Target, the fluorescence recovery protein of Cyanobacteriota: MSTTINTTGWSHTEIEISQKVLKKAYQRETETLMAQVRNQIEDMSDMEQLWQIHDLLSAKRYDLDGKYDTREGMLVFTFAQLLKEGWISLEELTGLDSAKLGKISSLSKM

Starting design, a 94-residue minibinder: NILSESEITIILELEGEELELRVKLEVRDDPESPDYVIIKATATYEDEERVLTGSYEERVPRSHAEVGPILERIAFKARFLLELEIDEDEARRQ

Modelled complex:
């Protein structure tokens, strides 16, 4: 019998938890981005700073589209990334089995 | 077609064991569109008994080919896939 962590099976309950957490994380990240842009506009004094805002938004839009991967085979990675970046806490994932929580926690600290 | 290539070494802890990984990032032209590049990360683990790899590639707008957070995410995804391969290999060895 294997003692390795099983990260491949996701129950209906685990998927429900995952969807809720993903939605909250996305909301937090986009709200933070909007606040960052508001602050940068308030402090803007030349066109170079405006182009920097454009570059920020272009890269963030691309990155958000790639970061929130909801495929079951990638959920552990997605949560580890979000935990590493501080958009979620491990406590919010309560309800996932302990193997998944352990793996998410371990990957996020790398 | 290869535009750039880099490699770093990472120490990670898995189940109380420290593992040395090498992660290579390669940026090349997208043959289907001049507006994009392909960024491929390959993570490699090697010891006396085995060589294991995980790789992930992504089509990225050319203007973003040097954006740090994007590169880091692609590299992180490759490491994740390598870790899955390590877990499967260890299960097979038991």
């Amino acid at each position: 019998m294997s003692t390795t962590i099983n990260t491949t099976g996701w129950s209906h309950t685990e998927i429900e938890i995952s969807q809720k957490v993903l939605k909250k994380a996305y909301q937090r990240e986009t709200e933070t981005l909007m606040a960052q842009v508001r602050n940068q506009i308030e402090d803007m004094s030349d066109m170079e700073q405006l182009w920097q805002i454009h570059d920020l938004l272009s890269a963030k839009r691309y990155d958000l589209d790639g970061k929130y991967d909801t495929r079951e085979g990638m959920l552990v990675f997605t949560f580890a990334q979000l935990l590493k970046e501080g958009w979620i806490s491990l406590e919010e994932l309560t309800g996932l089995d302990s193997a998944k929580l352990g793996k998410i926690s371990s990957l996020s600290k790398m | 077609n290869i535009l750039s290539e880099s490699e770093i070494t990472i120490i990670l802890e898995l189940e109380g064991e420290e593992l040395e990984l090498r992660v290579k990032l390669e940026v090349r032209d997208d043959p289907e569109s001049p507006d994009y590049v392909i960024i491929k990360a390959t993570a490699t683990y090697e010891d006396e008994e085995r060589v294991l790899t995980g790789s992930y590639e992504e089509r990225v707008p050319r203007s973003h080919a040097e954006v740090g957070p994007i590169l880091e995410r692609i590299a992180f995804k490759a490491r994740f896939l390598l870790e899955l391969e390590i877990d499967e290999d260890e299960a097979r060895r038991q």

The site is mostly helical. On the target, Ser58, Ala59, Tyr62 and Asp63 form one side, a loop carries Asp69 and Arg71, and Met74, Phe77, Leu107 and Met110 offer a hydrophobic surface bordered by Lys84 and Lys103. The binder meets it mainly with its helix, its fourth strand and the loop between them. All structures and outcomes here are computed predictions, not measurements.

Each design is built on and compared with the reference, the best design so far, initially the starting sequence.

## Design 1: K77Y/A91E

Would the K77Y/A91E variant be a stronger or a weaker candidate for binding?

Result: Much weaker, by prediction. In the reference, binder Lys77 forms a salt bridge with target Asp69 and lies against target Met74 and Phe77, while binder Ala91 only grazes the target. The variant cannot be placed reliably, and the two replacements' effects cannot be separated.

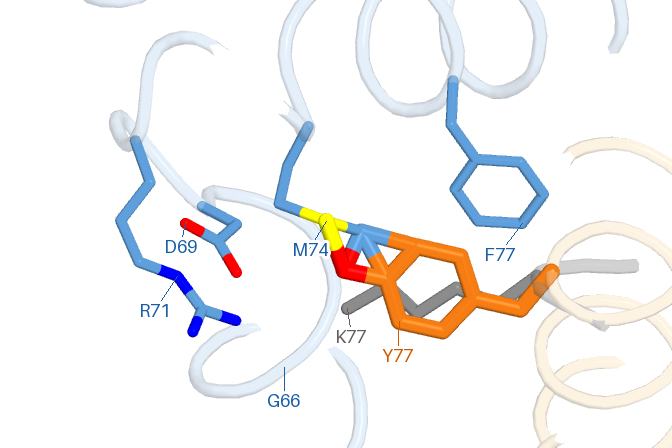
K77Y near target Asp69, Met74 and Phe77, with the old side chain gray, the new one orange and target residues blue. In every panel, a dashed line is a polar contact in that particular model; the description keeps to bonds found in a majority of the models.

## Design 2: F76W/L81M

Which direction does the affinity move with F76W/L81M?

Result: Downward, as modelled. Phe76, on the binder helix, nestles against target Phe77, Ala80, Gln81 and Leu107, whereas binder Leu81 has no consistent partner. Tryptophan may be too bulky here, but with two replacements and no dependable complex, that is a guess.

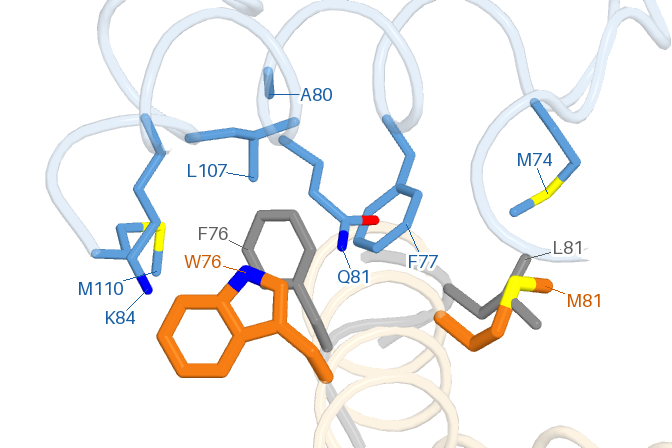
F76W/L81M with target Phe77, Ala80, Gln81 and Leu107.

## Design 3: F76K/K77H

Is F76K/K77H likely to hurt the interaction?

Result: Yes, it is predicted to hurt badly. The binding arrangement becomes uncertain. Lysine would bring a charge to a largely hydrophobic patch, and the shorter, mostly neutral histidine would be a poor partner for target Asp69. Either could contribute.

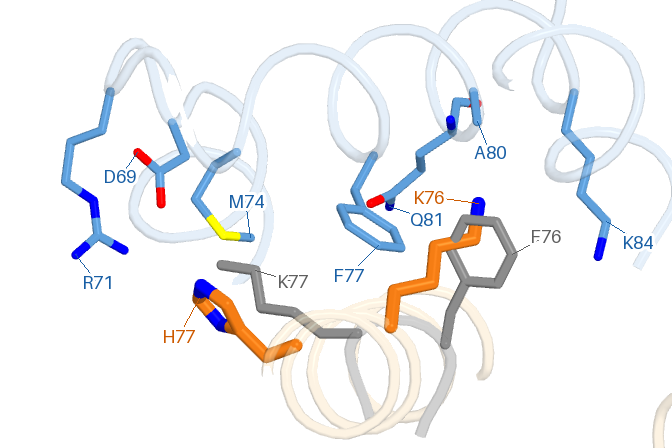
F76K/K77H with target Asp69, Met74, Phe77 and Gln81.

## Design 4: R73Y/F80D

If R73Y/F80D were built, would it beat the reference at binding?

Result: Probably not; it is expected to fall far short. On the reference helix, Arg73 pairs with target Asp63, and Phe80 rests on target Met74, Phe77 and Leu107. No trustworthy complex emerges, but losing a salt bridge and burying a carboxylate are both plausible costs.

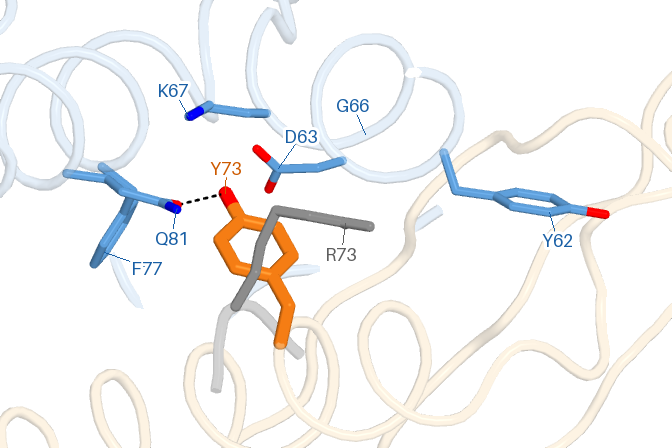
R73Y with target Asp63, Gly66 and Lys67.

## Design 5: K77D

Would K77D make a stronger or a weaker candidate?

Result: Far weaker, the prediction says, with no well-defined placement. This single replacement shows that binder position 77 matters. Aspartate probably repels target Asp69, and it lacks the long carbon chain that lysine lays against target Met74 and Phe77.

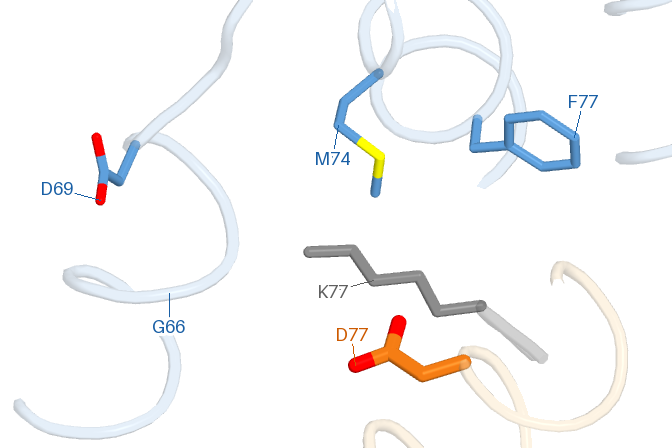
K77D with target Asp69, Met74 and Phe77.

## Design 6: P69F

Which way does affinity move with P69F?

Result: Upward, by prediction. Pro69, early in the binder helix, just brushes target Asp63, whereas phenylalanine covers target Ala59, Lys60 and Asp63. The added buried surface probably outweighs the accompanying loss of binder Glu83's salt bridge to target Lys103. P69F joins the reference.

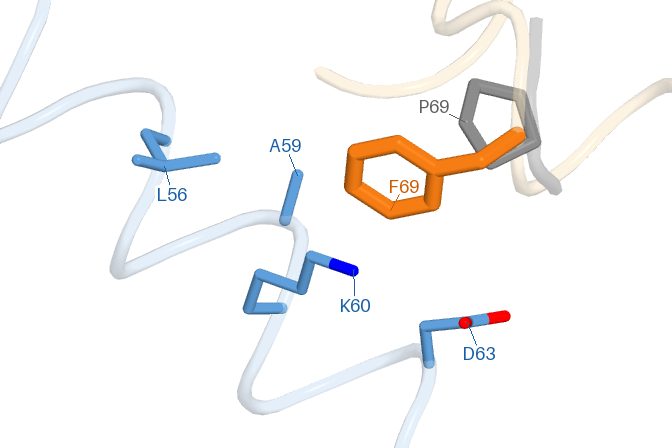
P69F with target Ala59, Lys60 and Asp63.

## Design 7: I70E/K77E

Should we expect I70E/K77E to hurt the interaction?

Result: Yes, the predicted damage is large. In this reference, binder Ile70 sits against target Tyr62 and Asp63, and binder Lys77 against target Met74 and Phe77. The new contacts cannot be read reliably, but both glutamates would put negative charge near target aspartates and nonpolar surface.

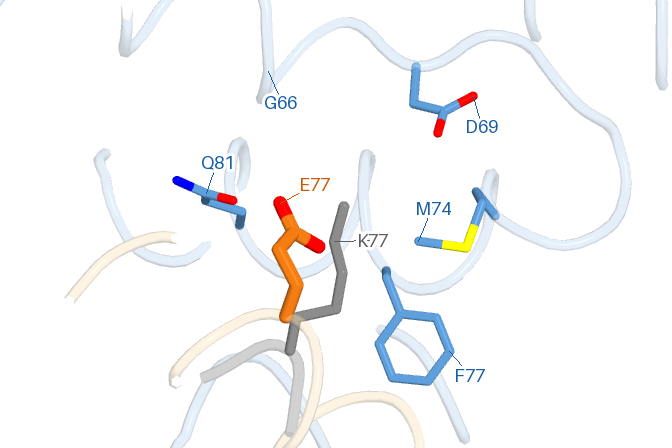
K77E with target Asp69, Met74 and Phe77.

## Design 8: H64T

Assuming H64T were built, would it outbind the reference?

Result: Probably not; it is computed to fall far behind. From the binder loop, His64 hydrogen-bonds to the side chain and backbone of target Ser58 and leans on target Ala59 and Tyr62. Threonine is presumably too short to do the same, though the variant yields no reliable complex to inspect.

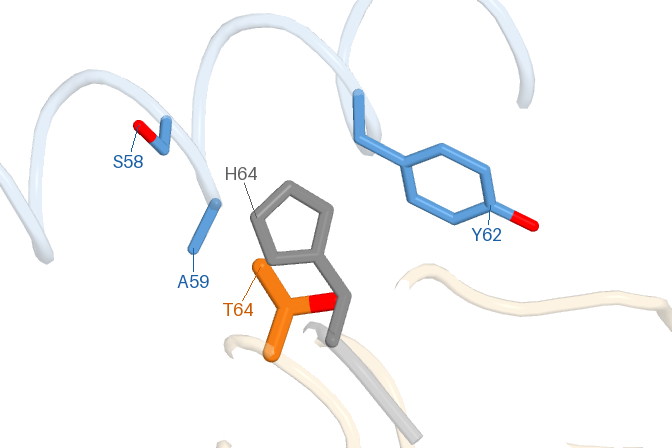
H64T with target Ser58, Ala59 and Tyr62.

## Design 9: E83S

Is E83S a stronger or a weaker candidate?

Result: Stronger, as modelled. Glu83, on the binder helix, no longer pairs with target Lys103 in the reference and lies against target Leu107. Serine contacts target Met110 instead; binder Leu81 also reaches target Met1, while binder Lys77 leaves target Met74. Removing an unpaired charge beside hydrophobic surface may explain the gain. E83S is carried forward.

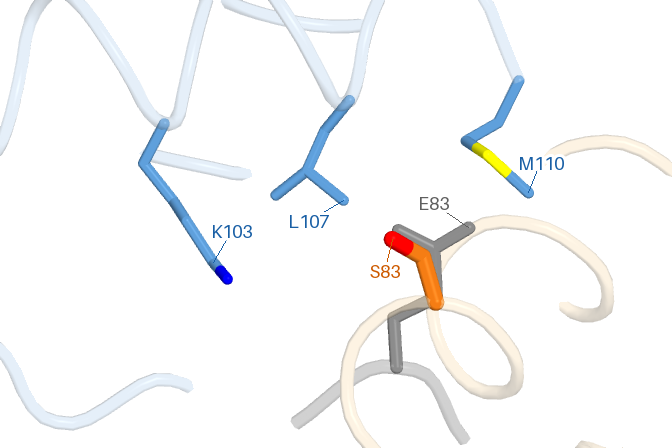
E83S with target Lys103, Leu107 and Met110.

## Design 10: F69P/F76R

Where does affinity go with F69P/F76R?

Result: Sharply downward, by prediction. Proline gives up the contacts with target Ala59 and Lys60. Binder Arg76 hydrogen-bonds to target Gln81 and the Met110 backbone, but loses the ring's packing against target Ala80 and Leu107 and approaches the target's like-charged Lys84. The binder shifts, and its new polar contacts apparently cannot repay the losses at the two positions.

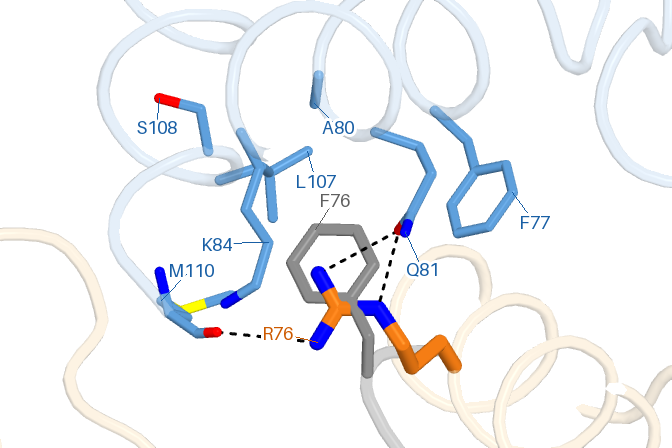
F76R with target Phe77, Gln81, Lys84 and Met110.

## Design 11: R79L

Is R79L likely to harm binding?

Result: No, predicted binding stays about the same. Arg79, on the binder helix, hydrogen-bonds to the backbone of target Met110 but sits near the target's positive Lys84. Leucine still touches Met110 while shedding both the bond and the repulsion, which may roughly cancel. The reference keeps Arg79.

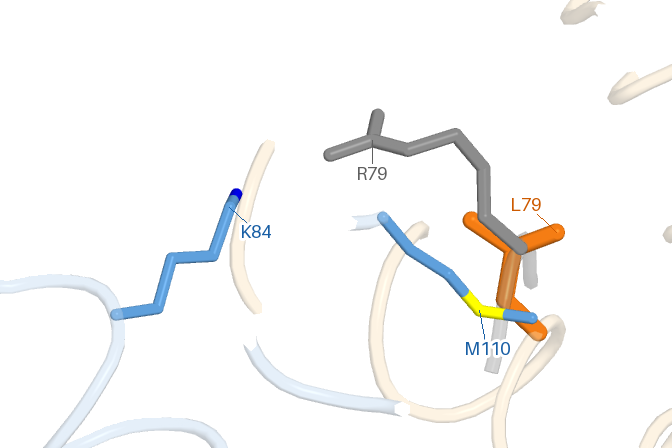
R79L with target Lys84 and Met110.

## Design 12: I10Y/R79A

Would I10Y/R79A, once built, beat the reference?

Result: Most likely, yes, by a wide predicted margin. Ile10, on the binder's first strand, makes no steady contact, whereas tyrosine reaches target Met110. Binder Ala79 scarcely meets that methionine and removes the charge near target Lys84. The binder shifts, bringing its Ile70 onto target Ala59 and its Arg73 onto target Gly66. Alanine may make room for tyrosine, but neither can be credited alone. Both enter the reference.

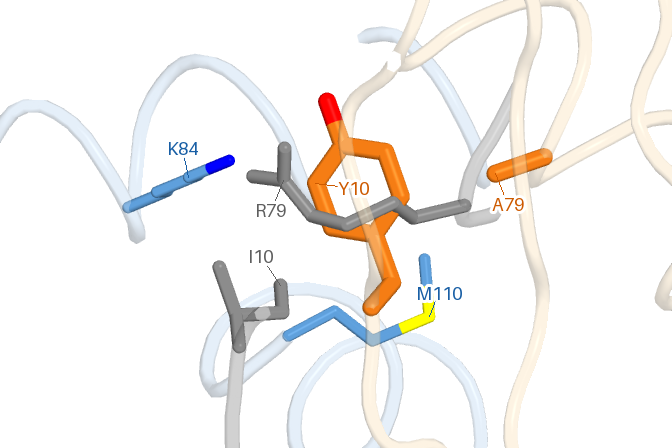
I10Y/R79A with target Lys84 and Met110.

## Design 13: Y10V/K77M

Would Y10V/K77M bind more strongly or more weakly?

Result: More weakly, by prediction. Binder Val10 still touches target Met110, and binder Met77 keeps the contacts with target Met74 and Phe77 but cannot form the salt bridge to target Asp69. Binder Glu72 also loses its pairing with target Lys84. The missing charge pairs may be responsible, as may the smaller side chain at position 10.

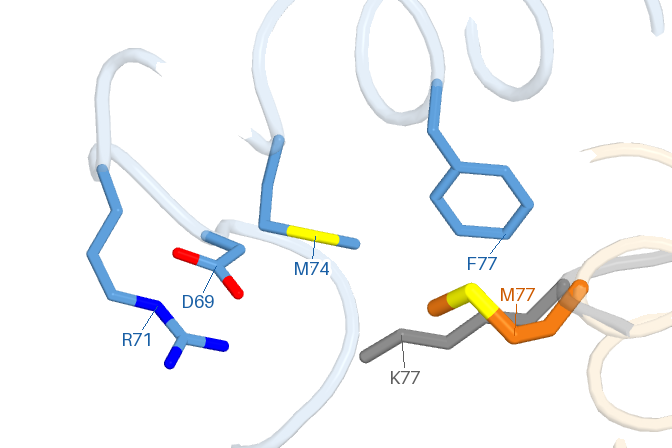
K77M with target Asp69, Arg71, Met74 and Phe77.

## Design 14: D29I

Which direction does affinity take with D29I?

Result: Nowhere much; the computed affinity stays about level. On the binder's second strand, neither aspartate nor isoleucine consistently meets the target, which probably explains the indifference, although binder Ile70 slips off target Ala59. The reference is unchanged.

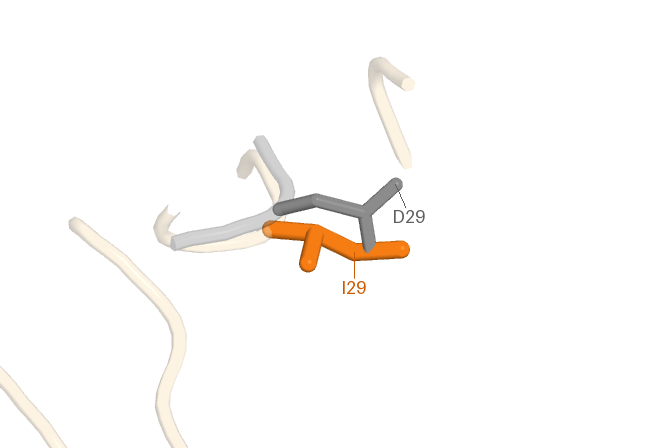
D29I, with no target residue near enough to draw.

## Design 15: F69Q/K77V

Would F69Q/K77V hurt the interaction?

Result: Yes, it is predicted to. Binder Gln69 touches target Asp63 but no longer covers target Ala59 and Lys60. Binder Val77 retains target Phe77 but loses target Met74 and the salt bridge to Asp69. Both replacements thin the interface, so they may share the cost.

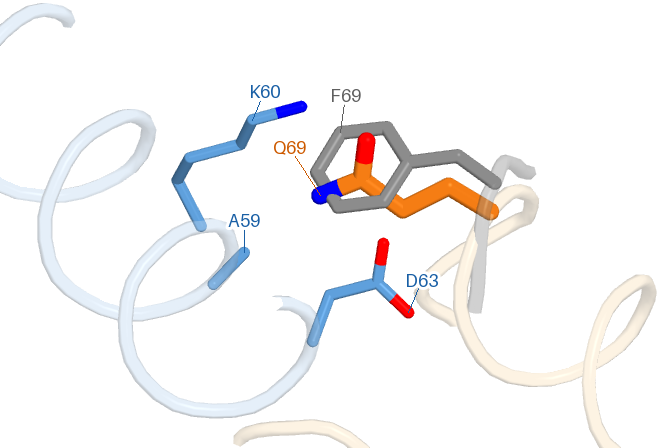
F69Q with target Ala59, Lys60 and Asp63.

## Design 16: I11L

If I11L were made, would it surpass the reference?

Result: Probably not; they are modelled as about even. At this position on the binder's first strand, both of these similar hydrophobic residues merely skim target Met110. The reference keeps Ile11.

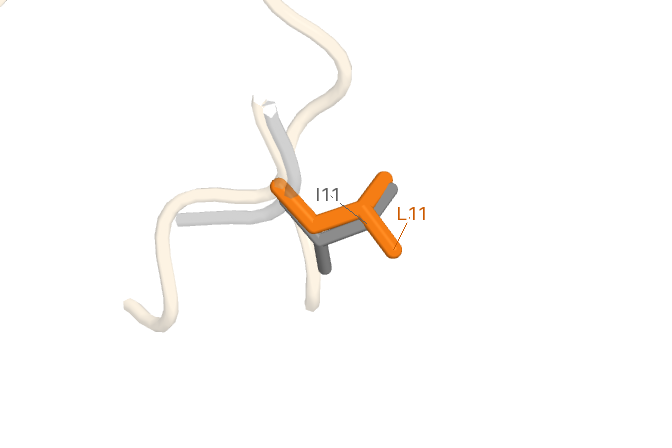
I11L, with no target residue close enough to show.

## Design 17: F76H/L84P

Would F76H/L84P be a stronger or a weaker candidate?

Result: Weaker, the prediction suggests. Binder His76 hydrogen-bonds to target Gln81 but gives up target Phe77, Ala80, Leu107 and Met110. The binder shifts, and its Pro84 meets target Ile5 and Phe77, where leucine only grazed target Lys103. Lost hydrophobic packing and proline's tendency to disrupt a helix are both possible causes.

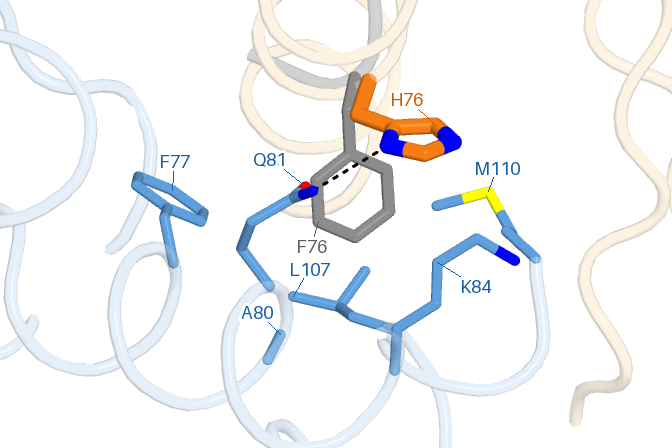
F76H with target Phe77, Gln81, Lys84 and Leu107.

## What the target wants

The best design is Design 12, which carries I10Y/P69F/R79A/E83S and is predicted to bind far better than the start, with a confidently modelled interface.

Its sequence: NILSESEITYILELEGEELELRVKLEVRDDPESPDYVIIKATATYEDEERVLTGSYEERVPRSHAEVGFILERIAFKAAFLLSLEIDEDEARRQ

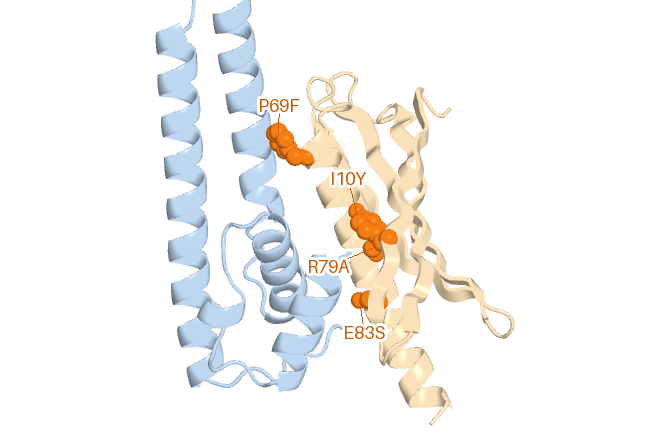
The whole final complex, with the target pale blue, the binder pale orange and side chains that differ from the start as orange spheres.

The predictions favor a binder helix with aromatic packing: Phe69 over target Ala59 and Lys60, and Phe76 and Phe80 around target Phe77 and Leu107. They favor the binder's long, positive Lys77 near target Asp69, and its loop His64 bonded to target Ser58. The binder's Ile70 and fourth strand surround target Tyr62, and its Arg73 pairs with target Asp63. Binder positions 70, 73, 76 and 80 change only alongside others, so their individual importance is inferred.

Near target Met110, the predictions favor binder Tyr10 together with a small Ala79. They also favor a small, polar Ser83, which hydrogen-bonds to target Lys103 in the final complex. Binder positions 11 and 29 tolerate the replacements tried. The predictions disfavor acidic residues at binder position 77, threonine at 64, and designs that trade the helix's hydrophobic contacts for charged or polar side chains, even when new hydrogen bonds form.